The starting design was an antibody Fv directed at a DUF4176 domain-containing protein from Bacillaceae. Every structure and binding outcome described here came from computation, and none was measured.

Target sequence: MLLKKNYLPVGSVVGLYNDSRRLLVIGRQMFSETNHVIRDYAAVDYPNGFTDPKEQLVLFNKQDIEVVYHYGYVDQKELQLDELLTEAEAGKKENKEQ

Starting design: VH: QVQLQHSGGGLEQPGGSLRISCAASGFDVDNYAMSWVRQAPGKGLQWVSTIGAWTDLTHYADSVRGRFTVSRDTSKNMVYLQMNSLRVEDTALYYCVKLDTRSAFWGQGTLVTVSS VL: DIQMTQSPATLSVSPGETVTLSCRASQSIDSYLAWYRHKAGQAPMILVSGKGKRASGAPARFSGSGYGTEFTLTITSLQSEDFAVYYCLQVGSYPFTFGQGTKVEVK

Co-folded model of the target and the binder:
Amino acid sequence: MLLKKNYLPVGSVVGLYNDSRRLLVIGRQMFSETNHVIRDYAAVDYPNGFTDPKEQLVLFNKQDIEVVYHYGYVDQKELQLDELLTEAEAGKKENKEQ
Amino acid sequence: QVQLQHSGGGLEQPGGSLRISCAASGFDVDNYAMSWVRQAPGKGLQWVSTIGAWTDLTHYADSVRGRFTVSRDTSKNMVYLQMNSLRVEDTALYYCVKLDTRSAFWGQGTLVTVSS
Amino acid sequence: DIQMTQSPATLSVSPGETVTLSCRASQSIDSYLAWYRHKAGQAPMILVSGKGKRASGAPARFSGSGYGTEFTLTITSLQSEDFAVYYCLQVGSYPFTFGQGTKVEVK
Repeated sequence: MLLKKNYLPVGSVVGLYNDSRRLLVIGRQMFSETNHVIRDYAAVDYPNGFTDPKEQLVLFNKQDIEVVYHYGYVDQKELQLDELLTEAEAGKKENKEQ
Repeated sequence: QVQLQHSGGGLEQPGGSLRISCAASGFDVDNYAMSWVRQAPGKGLQWVSTIGAWTDLTHYADSVRGRFTVSRDTSKNMVYLQMNSLRVEDTALYYCVKLDTRSAFWGQGTLVTVSS
Repeated sequence: DIQMTQSPATLSVSPGETVTLSCRASQSIDSYLAWYRHKAGQAPMILVSGKGKRASGAPARFSGSGYGTEFTLTITSLQSEDFAVYYCLQVGSYPFTFGQGTKVEVK
């Protein structure tokens, strides 16, 4: 039974609206210093991953996802982390999206 | 191979309700943002509603908000549009759309007619 | 809501001509725009999206450009199947909105 996860696990591969890239999710709730906001996800290009330390992460939110190509690995540690991310989201992201 | 099969269209009276459906094959509806787009007779395309990929975040055009509900049933691989409080101006051909920036796929549509 | 305005409303041209269609957004949508061709009796077909990337299966004669609020679709060497209505769609923010369409018709 797939549980009620709030965030895609790291290792998921997604596509965004208006973007032909495949993106590998490597982080959640990433603070953007440039935009001074928290984004739901951070990703790198798939399949290459991190190949240039000067490359910037791709930051995006749940509503930017057009397609999920692959779900990452989920175990009890990931489920526990999802609960913590959900608690943090309720206090921070809701205020920001207003 | 991707297919989208529509059902549930028909004639209804103003104030009535109707549910239209889109059965998908060749892909999992939970993995794609799925949209409803309509075209009234003699008019252009109008976006109606989207349910997001994987998450159940839903979004609606202002003209249908509060009256229409988009949903999906991943066990049956179906997308639904529940249309309540129908108005004559809701008369249109309704398309189910699998959004994909590289290759969007549109069903053939189902006709909804609202008249007294 | 973001209003999308297409111009011209109607374009009368001969086969083989090159045409340019315009779409203007009421506020910036960065590159979050798609172009569709809609022939009567058929489902709409996506042509170009994003930063001018041609969609899978779209003929090479279609190209798109633009950023922010002003976008164009160029059709080189217009074919018989290109006499249709063209729509731009913004997917930069909800609610998603189509332009009113540009009808391309035989002169």

Residues are numbered sequentially along each chain. Binder residues are marked heavy or light, and unmarked residues belong to the target.

Heavy CDR-H1 lay along a target strand, with heavy Asn31 and heavy Ala33 forming backbone hydrogen bonds to Val68 and Glu66. Heavy Trp54 rested against Lys5 through Leu8, Val68 and Tyr71. CDR-H3 and the light chain surrounded Tyr17 and Asn18, and heavy Thr101 bridged Asn18 and Glu66. Each step was compared with the template, the best design up to that point.

## Step 1: heavy R102L

With heavy R102L in place, the binder was predicted to bind worse than the template. The CDR-H3 arginine had hydrogen-bonded to the Ser20 backbone, although it lay near the similarly charged Arg22. Leucine removed both the charge and the side-chain donor, but no reliable pose emerged to show how it sat. The change was dropped.

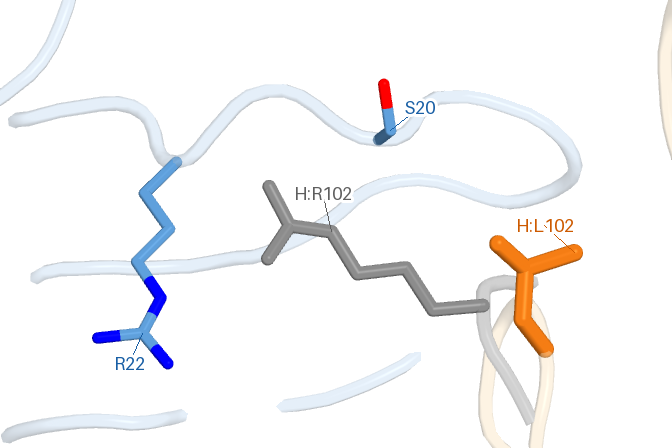
Heavy R102L beside Ser20 and Arg22, with the old side chain in gray, the new one in orange and target residues in blue. Here and below, any dashes link polar atoms that lie close in one sampled model; the text follows the consensus of the predictions, so the two can differ.

## Step 2: light S49L

The computed outcome of light S49L was negative for binding, and the template stood. This framework serine had only grazed Asn18, and the variant could not be placed with confidence. A larger nonpolar side chain may have fitted poorly beside the asparagine, though so faint a contact explained little.

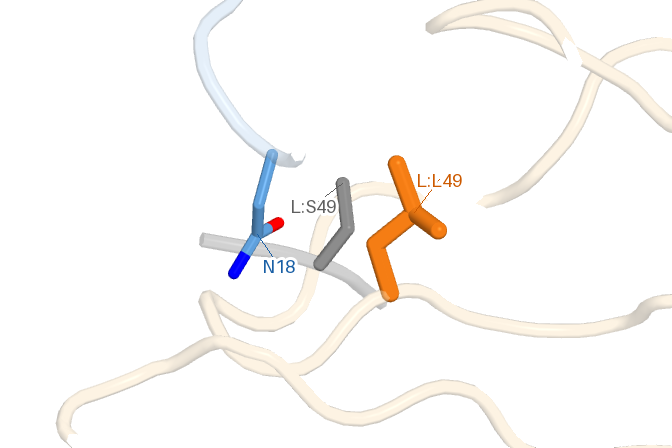
Light S49L near Asn18.

## Step 3: heavy D100A and light F96M

Heavy D100A with light F96M yielded a binder predicted to grip the target far less firmly. The CDR-H3 aspartate had sat near the negative charge of Glu66, while the CDR-L3 phenylalanine had packed against Tyr17. The pair removed a possible repulsion and an aromatic contact together, leaving the pose uncertain and their effects inseparable. Neither was kept.

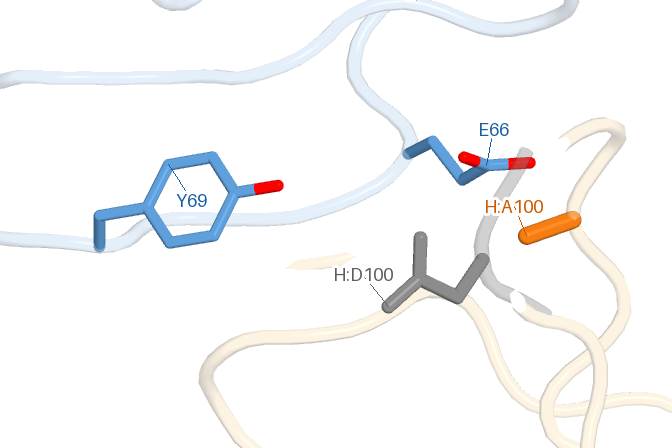
Heavy D100A near Glu66 and Tyr69, with the variant laid onto the earlier design's pose.

## Step 4: light F96M

When light F96M was made alone, predicted binding was again far worse, with no dependable pose. This change was therefore enough to produce a large loss without heavy D100A. Flexible methionine probably substituted poorly for a flat ring against Tyr17, and the phenylalanine stayed.

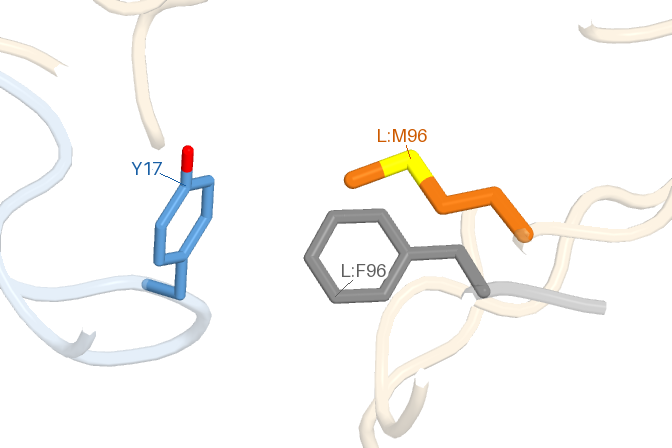
Light F96M beside Tyr17.

## Step 5: light Y32R and Y94R

Computed against the template, light Y32R with light Y94R was positive for binding. Light Tyr32 in CDR-L1 had packed against Tyr17 and Asn18, which the arginine merely brushed. In CDR-L3, position 94 exchanged a hydrogen bond to Tyr17 for packing against Gln63. Asn18 gained a backbone hydrogen bond from light Leu33 and lost those from light Ser31 and light Gly50.

The added positive charge may have suited a surface bearing Asp64 and Glu66, but no new salt bridge supported that reading. Neither change could be credited alone, and both entered the template.

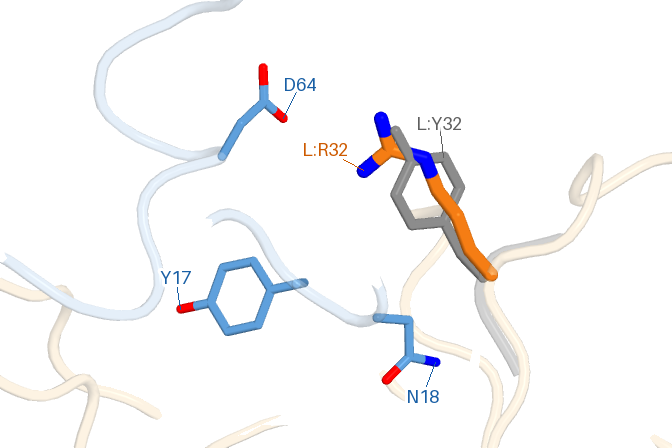
Light Y32R near Tyr17, Asn18 and Asp64.

## Step 6: heavy W54L and light R32Y

Heavy W54L with light R32Y gave a binder expected to hold the target much less firmly, and both were discarded. The CDR-H2 tryptophan had covered Lys5, Tyr7, Leu8, Val68 and Tyr71, a broad patch for leucine to span. Light Arg32 had made only glancing contact with Tyr17 and Asn18. With no trustworthy pose, the loss could not be assigned to either site.

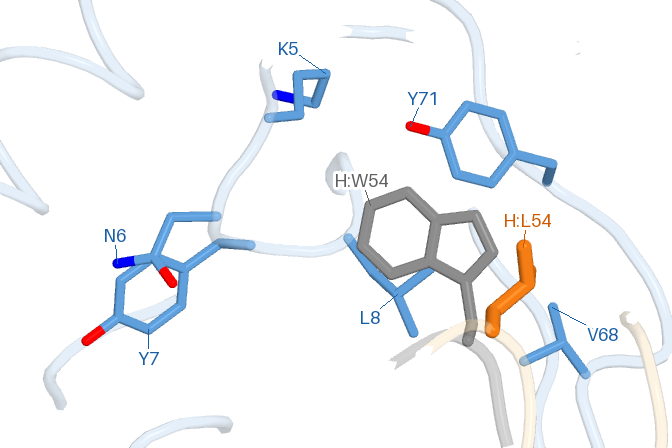
Heavy W54L among Lys5, Tyr7, Leu8, Val68 and Tyr71.

## Step 7: heavy W54Y

With heavy W54Y alone, the binder was predicted to bind worse, and its placement was uncertain. Tyrosine preserved aromatic character but offered a smaller ring system and a polar hydroxyl. The patch between Lys5 and Tyr71 appeared to favor tryptophan's larger face, which was retained.

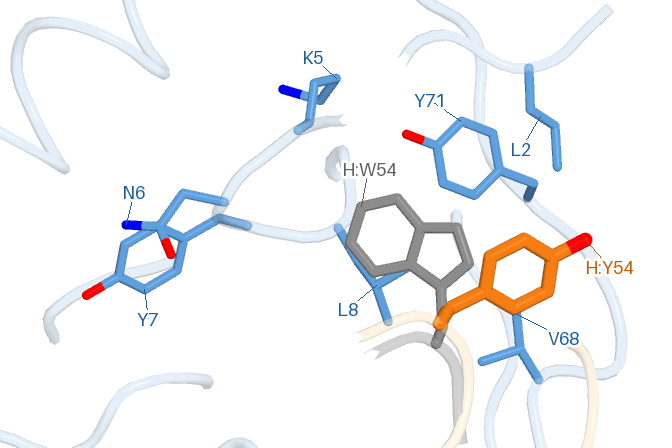
Heavy W54Y among Lys5, Asn6, Tyr7, Leu8, Val68 and Tyr71.

## Step 8: heavy L57G

The computed effect of heavy L57G was strongly negative for binding, and no convincing pose was found. The CDR-H2 leucine had lain against Lys62 and Gln63, whose side chains offer nonpolar stretches despite their polar tips. Glycine removed that packing surface and may also have loosened the loop. The template kept leucine.

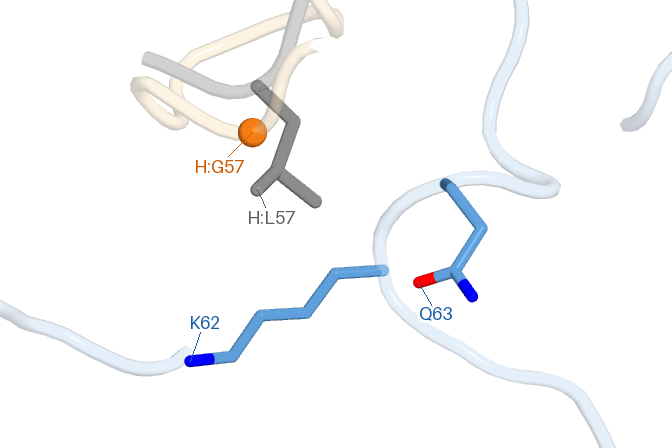
Heavy L57G beside Lys62 and Gln63.

## Step 9: heavy Y32E

Heavy Y32E produced a binder with a weaker predicted grip and was set aside. Glutamate still packed against Val67, but a charged group was probably a poorer partner for valine than the tyrosine ring had been.

Elsewhere, heavy Arg102 gained a salt bridge to Glu66 and a hydrogen bond to the Asp19 backbone, and light Arg32 packed against Asn18. However, heavy Trp54 lost Val68, heavy Leu99 lost Glu66, and heavy Asp56 lost its salt bridge to Lys4.

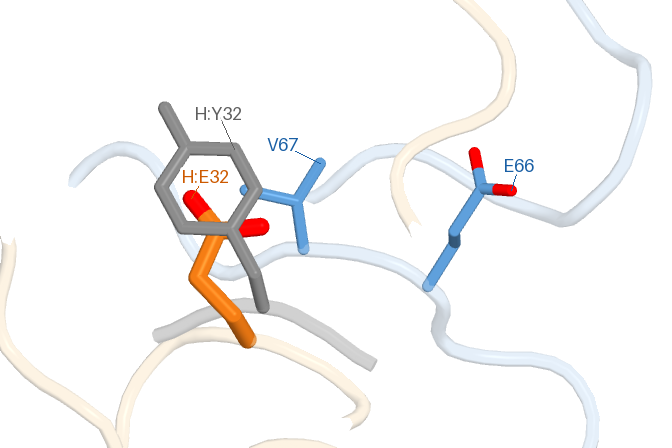
Heavy Y32E near Glu66 and Val67.

## Step 10: light R32Y and L33Y

When light R32Y and light L33Y were made together, predicted binding fell sharply. Light Arg32 had skimmed Tyr17 and Asn18, and the backbone of light Leu33 had hydrogen-bonded to Asn18. Adjacent tyrosines may have distorted CDR-L1, but the pose was too uncertain to tell. Neither was carried forward.

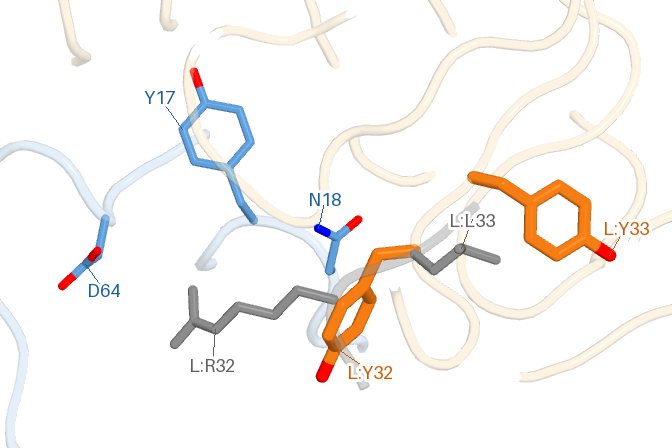
Light R32Y and light L33Y near Tyr17, Asn18 and Asp64.

## Step 11: heavy R102T, light R32W and light G50P

The calculation for heavy R102T, light R32W and light G50P was strongly negative for binding, leaving the template unchanged. The set removed the arginine that bonded to the Ser20 backbone, put a bulky ring near Tyr17, and constrained CDR-L2 where glycine had lightly touched Asn18. Any of these could have contributed, and no reliable pose was available to distinguish them.

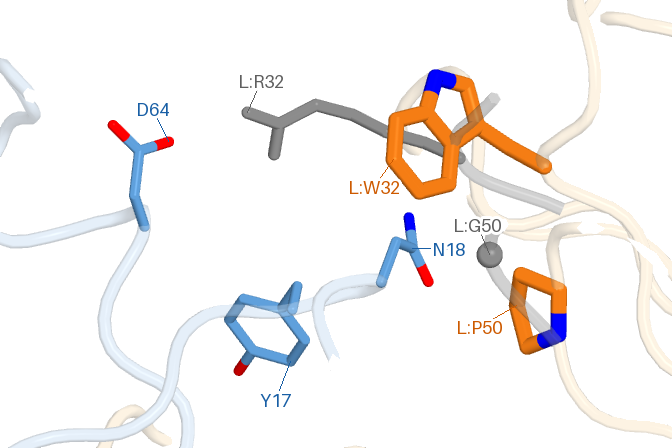
Light R32W and light G50P near Tyr17, Asn18 and Asp64.

## Step 12: heavy R102L

Heavy R102L now yielded a binder predicted to grip more firmly, and it became the template. Leucine packed against Ser20, giving up arginine's hydrogen bond to that residue's backbone but also removing the positive charge near Arg22.

The same change had been unfavorable in step 1, before light Arg32 and light Arg94 were present. Relief of repulsion may have helped here, but the benefit evidently depended on the background, in a way the contacts did not explain.

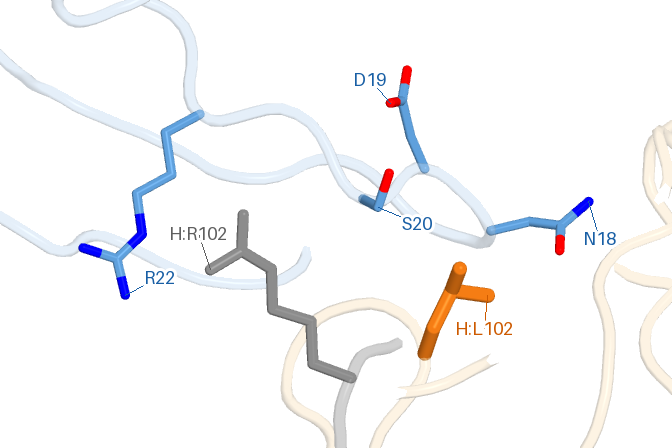
Heavy R102L near Asn18, Asp19, Ser20 and Arg22.

## Step 13: heavy L102I, light L33G and light F96E

With heavy L102I, light L33G and light F96E, the binder was expected to bind worse. Isoleucine maintained the packing against Ser20, and glutamate both packed against Tyr17 and hydrogen-bonded to it. Glycine, however, lost the backbone bond to Asn18, and heavy Ala33 lost contact with Tyr17. A more flexible CDR-L1 or a partly buried charge could have outweighed the new bond. All three changes were dropped.

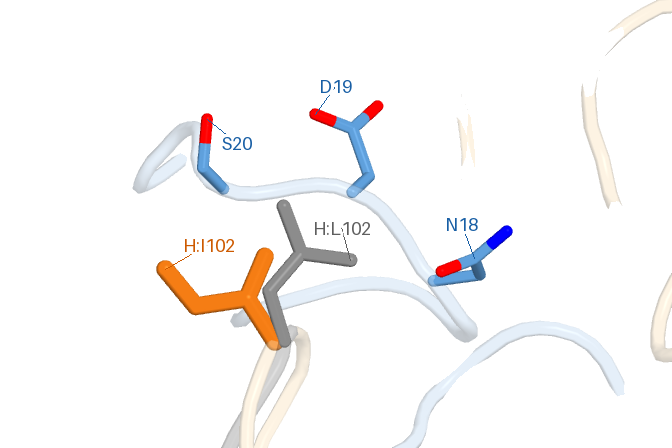
Heavy L102I near Asn18, Asp19 and Ser20.

## Step 14: heavy A53I and L102N

Heavy A53I with heavy L102N was computed to be highly unfavorable for binding and was not adopted. The CDR-H2 isoleucine added Val68 to alanine's contacts with Ile65, Glu66 and Val67. Asparagine kept the packing against Ser20 and hydrogen-bonded to its backbone. Heavy Trp54 also reached Lys62, while light Leu33 lost its bond to Asn18. These mostly added contacts did not account for the loss, although crowding at the strand was one possibility.

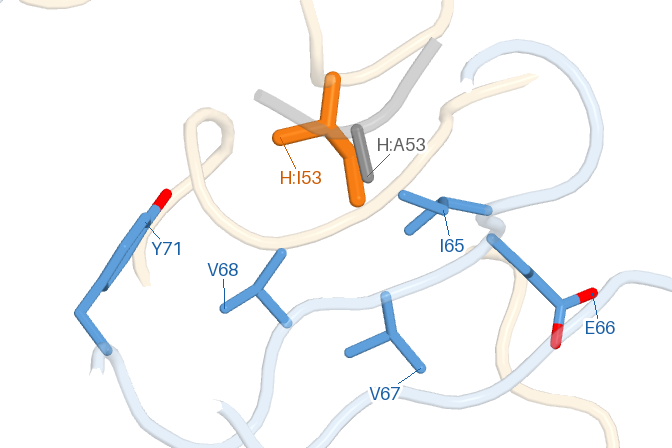
Heavy A53I beside Ile65, Glu66, Val67, Val68 and Tyr71.

## Step 15: heavy A104T

Heavy A104T gave a binder predicted to hold the target more firmly, and it joined the template. Neither alanine nor threonine made steady contact from this CDR-H3 position. Light Gly50 regained its backbone bond to Asn18 and light Lys53 formed a hydrogen bond to Ser20, while light Leu33 lost its bond to Asn18. The effect was probably indirect, perhaps through the shape of the loop or its fit against the light chain.

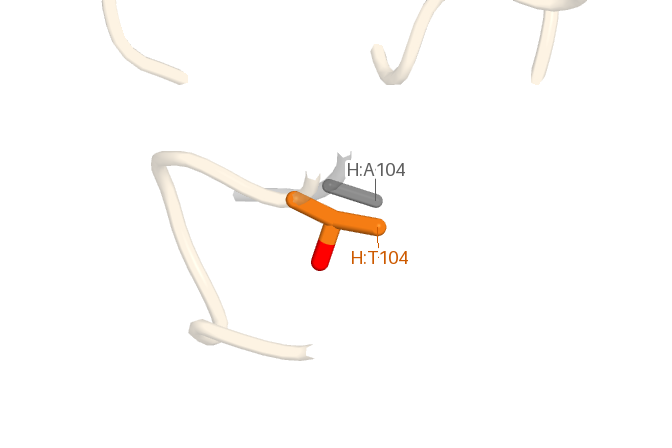
Heavy A104T, with no target residue close enough to be drawn.

## Step 16: heavy L99I, D100L and S103D

When heavy L99I, D100L and S103D were made together, the binder was predicted to bind better. In CDR-H3, position 99 shifted its packing from Tyr17 and Glu66 to Glu66 and Val67. Aspartate at position 100 had contacted Val67 and hydrogen-bonded to Tyr69, but carried a negative charge near Glu66. Leucine instead bonded to Glu66 through its backbone. Position 103 had no stable contact before or after.

Heavy Leu102 gained packing against Gly15 and its own backbone bond to Glu66, and light Leu33 recovered its bond to Asn18. Heavy Ala33 lost Tyr17, heavy Trp54 lost Val68, and heavy Thr101 lost a bond to the Asp19 backbone. Removing the nearby acid plausibly let the loop settle around Glu66, although no change was isolated. All three were carried forward.

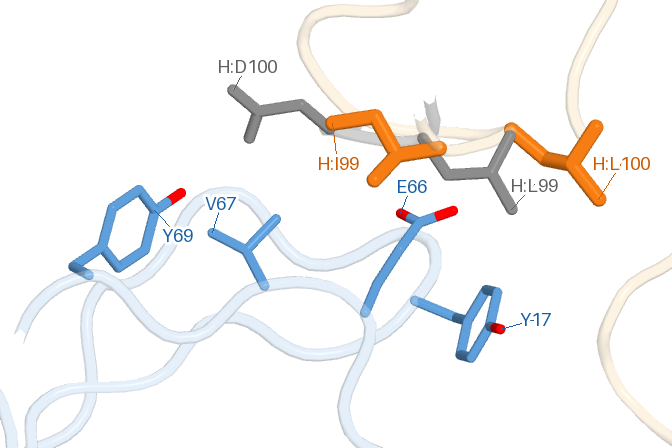
Heavy L99I and heavy D100L near Tyr17, Glu66, Val67 and Tyr69.

## Step 17: heavy N31Y and A33M

The computed result for heavy N31Y with heavy A33M was strongly negative for binding, so the template stood. Both CDR-H1 positions kept their backbone bonds and packing with Val68 and Glu66, and the tyrosine also reached Tyr71. Yet heavy Ala53 lost Glu66, heavy Trp54 lost Asn6, and heavy Leu102 lost Gly15. The added bulk may have displaced the neighboring loops.

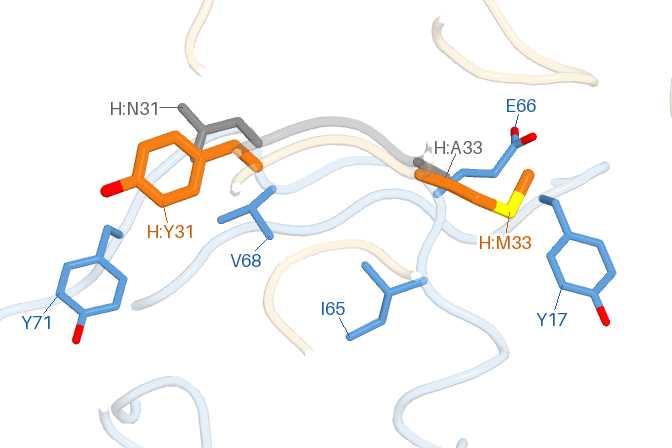
Heavy N31Y and heavy A33M near Tyr17, Ile65, Glu66, Val68 and Tyr71.

## Step 18: heavy W54F, heavy T101H and light V91I

Heavy W54F, heavy T101H and light V91I yielded a binder with a far weaker predicted grip, and none was kept. Phenylalanine retained much of tryptophan's packing but lost Asn6 and a backbone bond to Lys4. Histidine kept only the backbone bond to Glu66, losing threonine's other bond to that residue and its contacts with Asn18. Light position 91 moved from Asn18 to Tyr17.

Heavy Asn31 gained a bond to Tyr71 and heavy Ala33 regained Tyr17, but heavy Leu102 lost Gly15 and its bond to Glu66, and light Gly50 lost its bond to Asn18. Disruption around Asn18 and Glu66 was a plausible cause, though it could not be traced to one change.

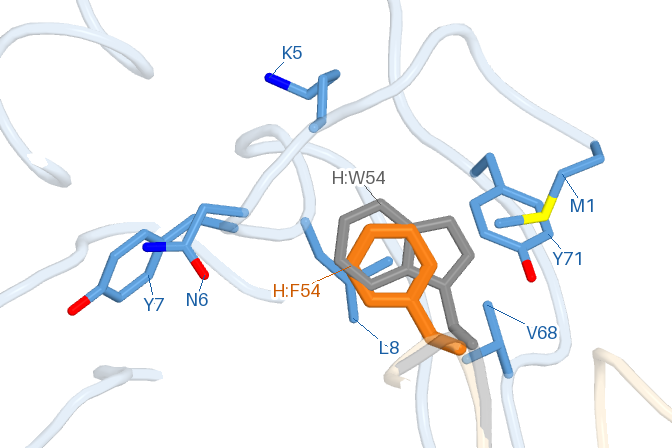
Heavy W54F among Lys5, Asn6, Tyr7, Leu8, Val68 and Tyr71.

## Final design and target preferences

The best design overall came from step 16. It combined heavy L99I, D100L, R102L, S103D and A104T with light Y32R and Y94R. It was predicted to bind far better than the starting design, and its interface was modelled with confidence.

Final design: VH: QVQLQHSGGGLEQPGGSLRISCAASGFDVDNYAMSWVRQAPGKGLQWVSTIGAWTDLTHYADSVRGRFTVSRDTSKNMVYLQMNSLRVEDTALYYCVKILTLDTFWGQGTLVTVSS VL: DIQMTQSPATLSVSPGETVTLSCRASQSIDSRLAWYRHKAGQAPMILVSGKGKRASGAPARFSGSGYGTEFTLTITSLQSEDFAVYYCLQVGSRPFTFGQGTKVEVK

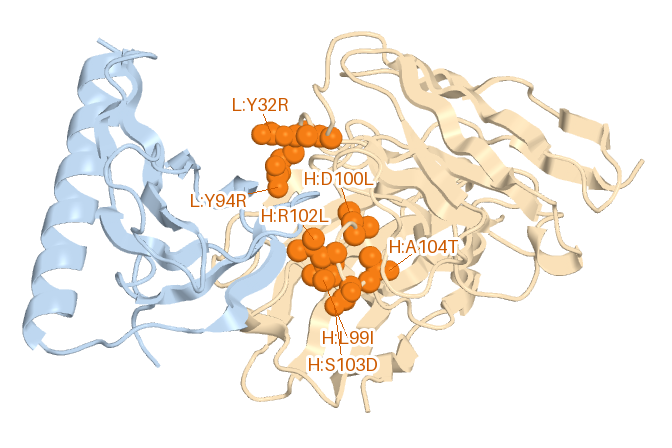
The whole final complex, with the target in pale blue, the binder in pale orange and the side chains that differ from the start as orange spheres.

The predictions favored an interface built on the Glu66 to Val68 strand and the Tyr17–Asn18 loop. Along the strand, they favored compact residues at heavy 31, 33 and 53, the first two pairing backbone to backbone with the target, and tyrosine at heavy 32 against Val67. Glu66 was best served by an uncharged CDR-H3 segment at heavy 99 to 102, with nonpolar side chains, backbone hydrogen bonds and heavy Thr101 linking it to Asn18. Asn18 also engaged the backbones of light Ser31, Leu33 and Gly50.

Around this core, the predictions favored tryptophan at heavy 54 across Lys5 to Leu8 and Tyr71, leucine at heavy 57 against Lys62, and phenylalanine at light 96 against Tyr17. The arginines at light 32 and 94 were favored as a pair, the latter bonding to the Gln63 backbone. Heavy Leu102 helped only once that pair was present, and heavy Thr104 helped without steady target contact.

The predictions argued against shrinking heavy 54 or 57, replacing the ring at light 96, placing an acid at heavy 32 or enlarging light 49. Combinations that added bulk at heavy 31, 33 and 53 or in CDR-L1 also fared poorly, in some cases despite making new contacts.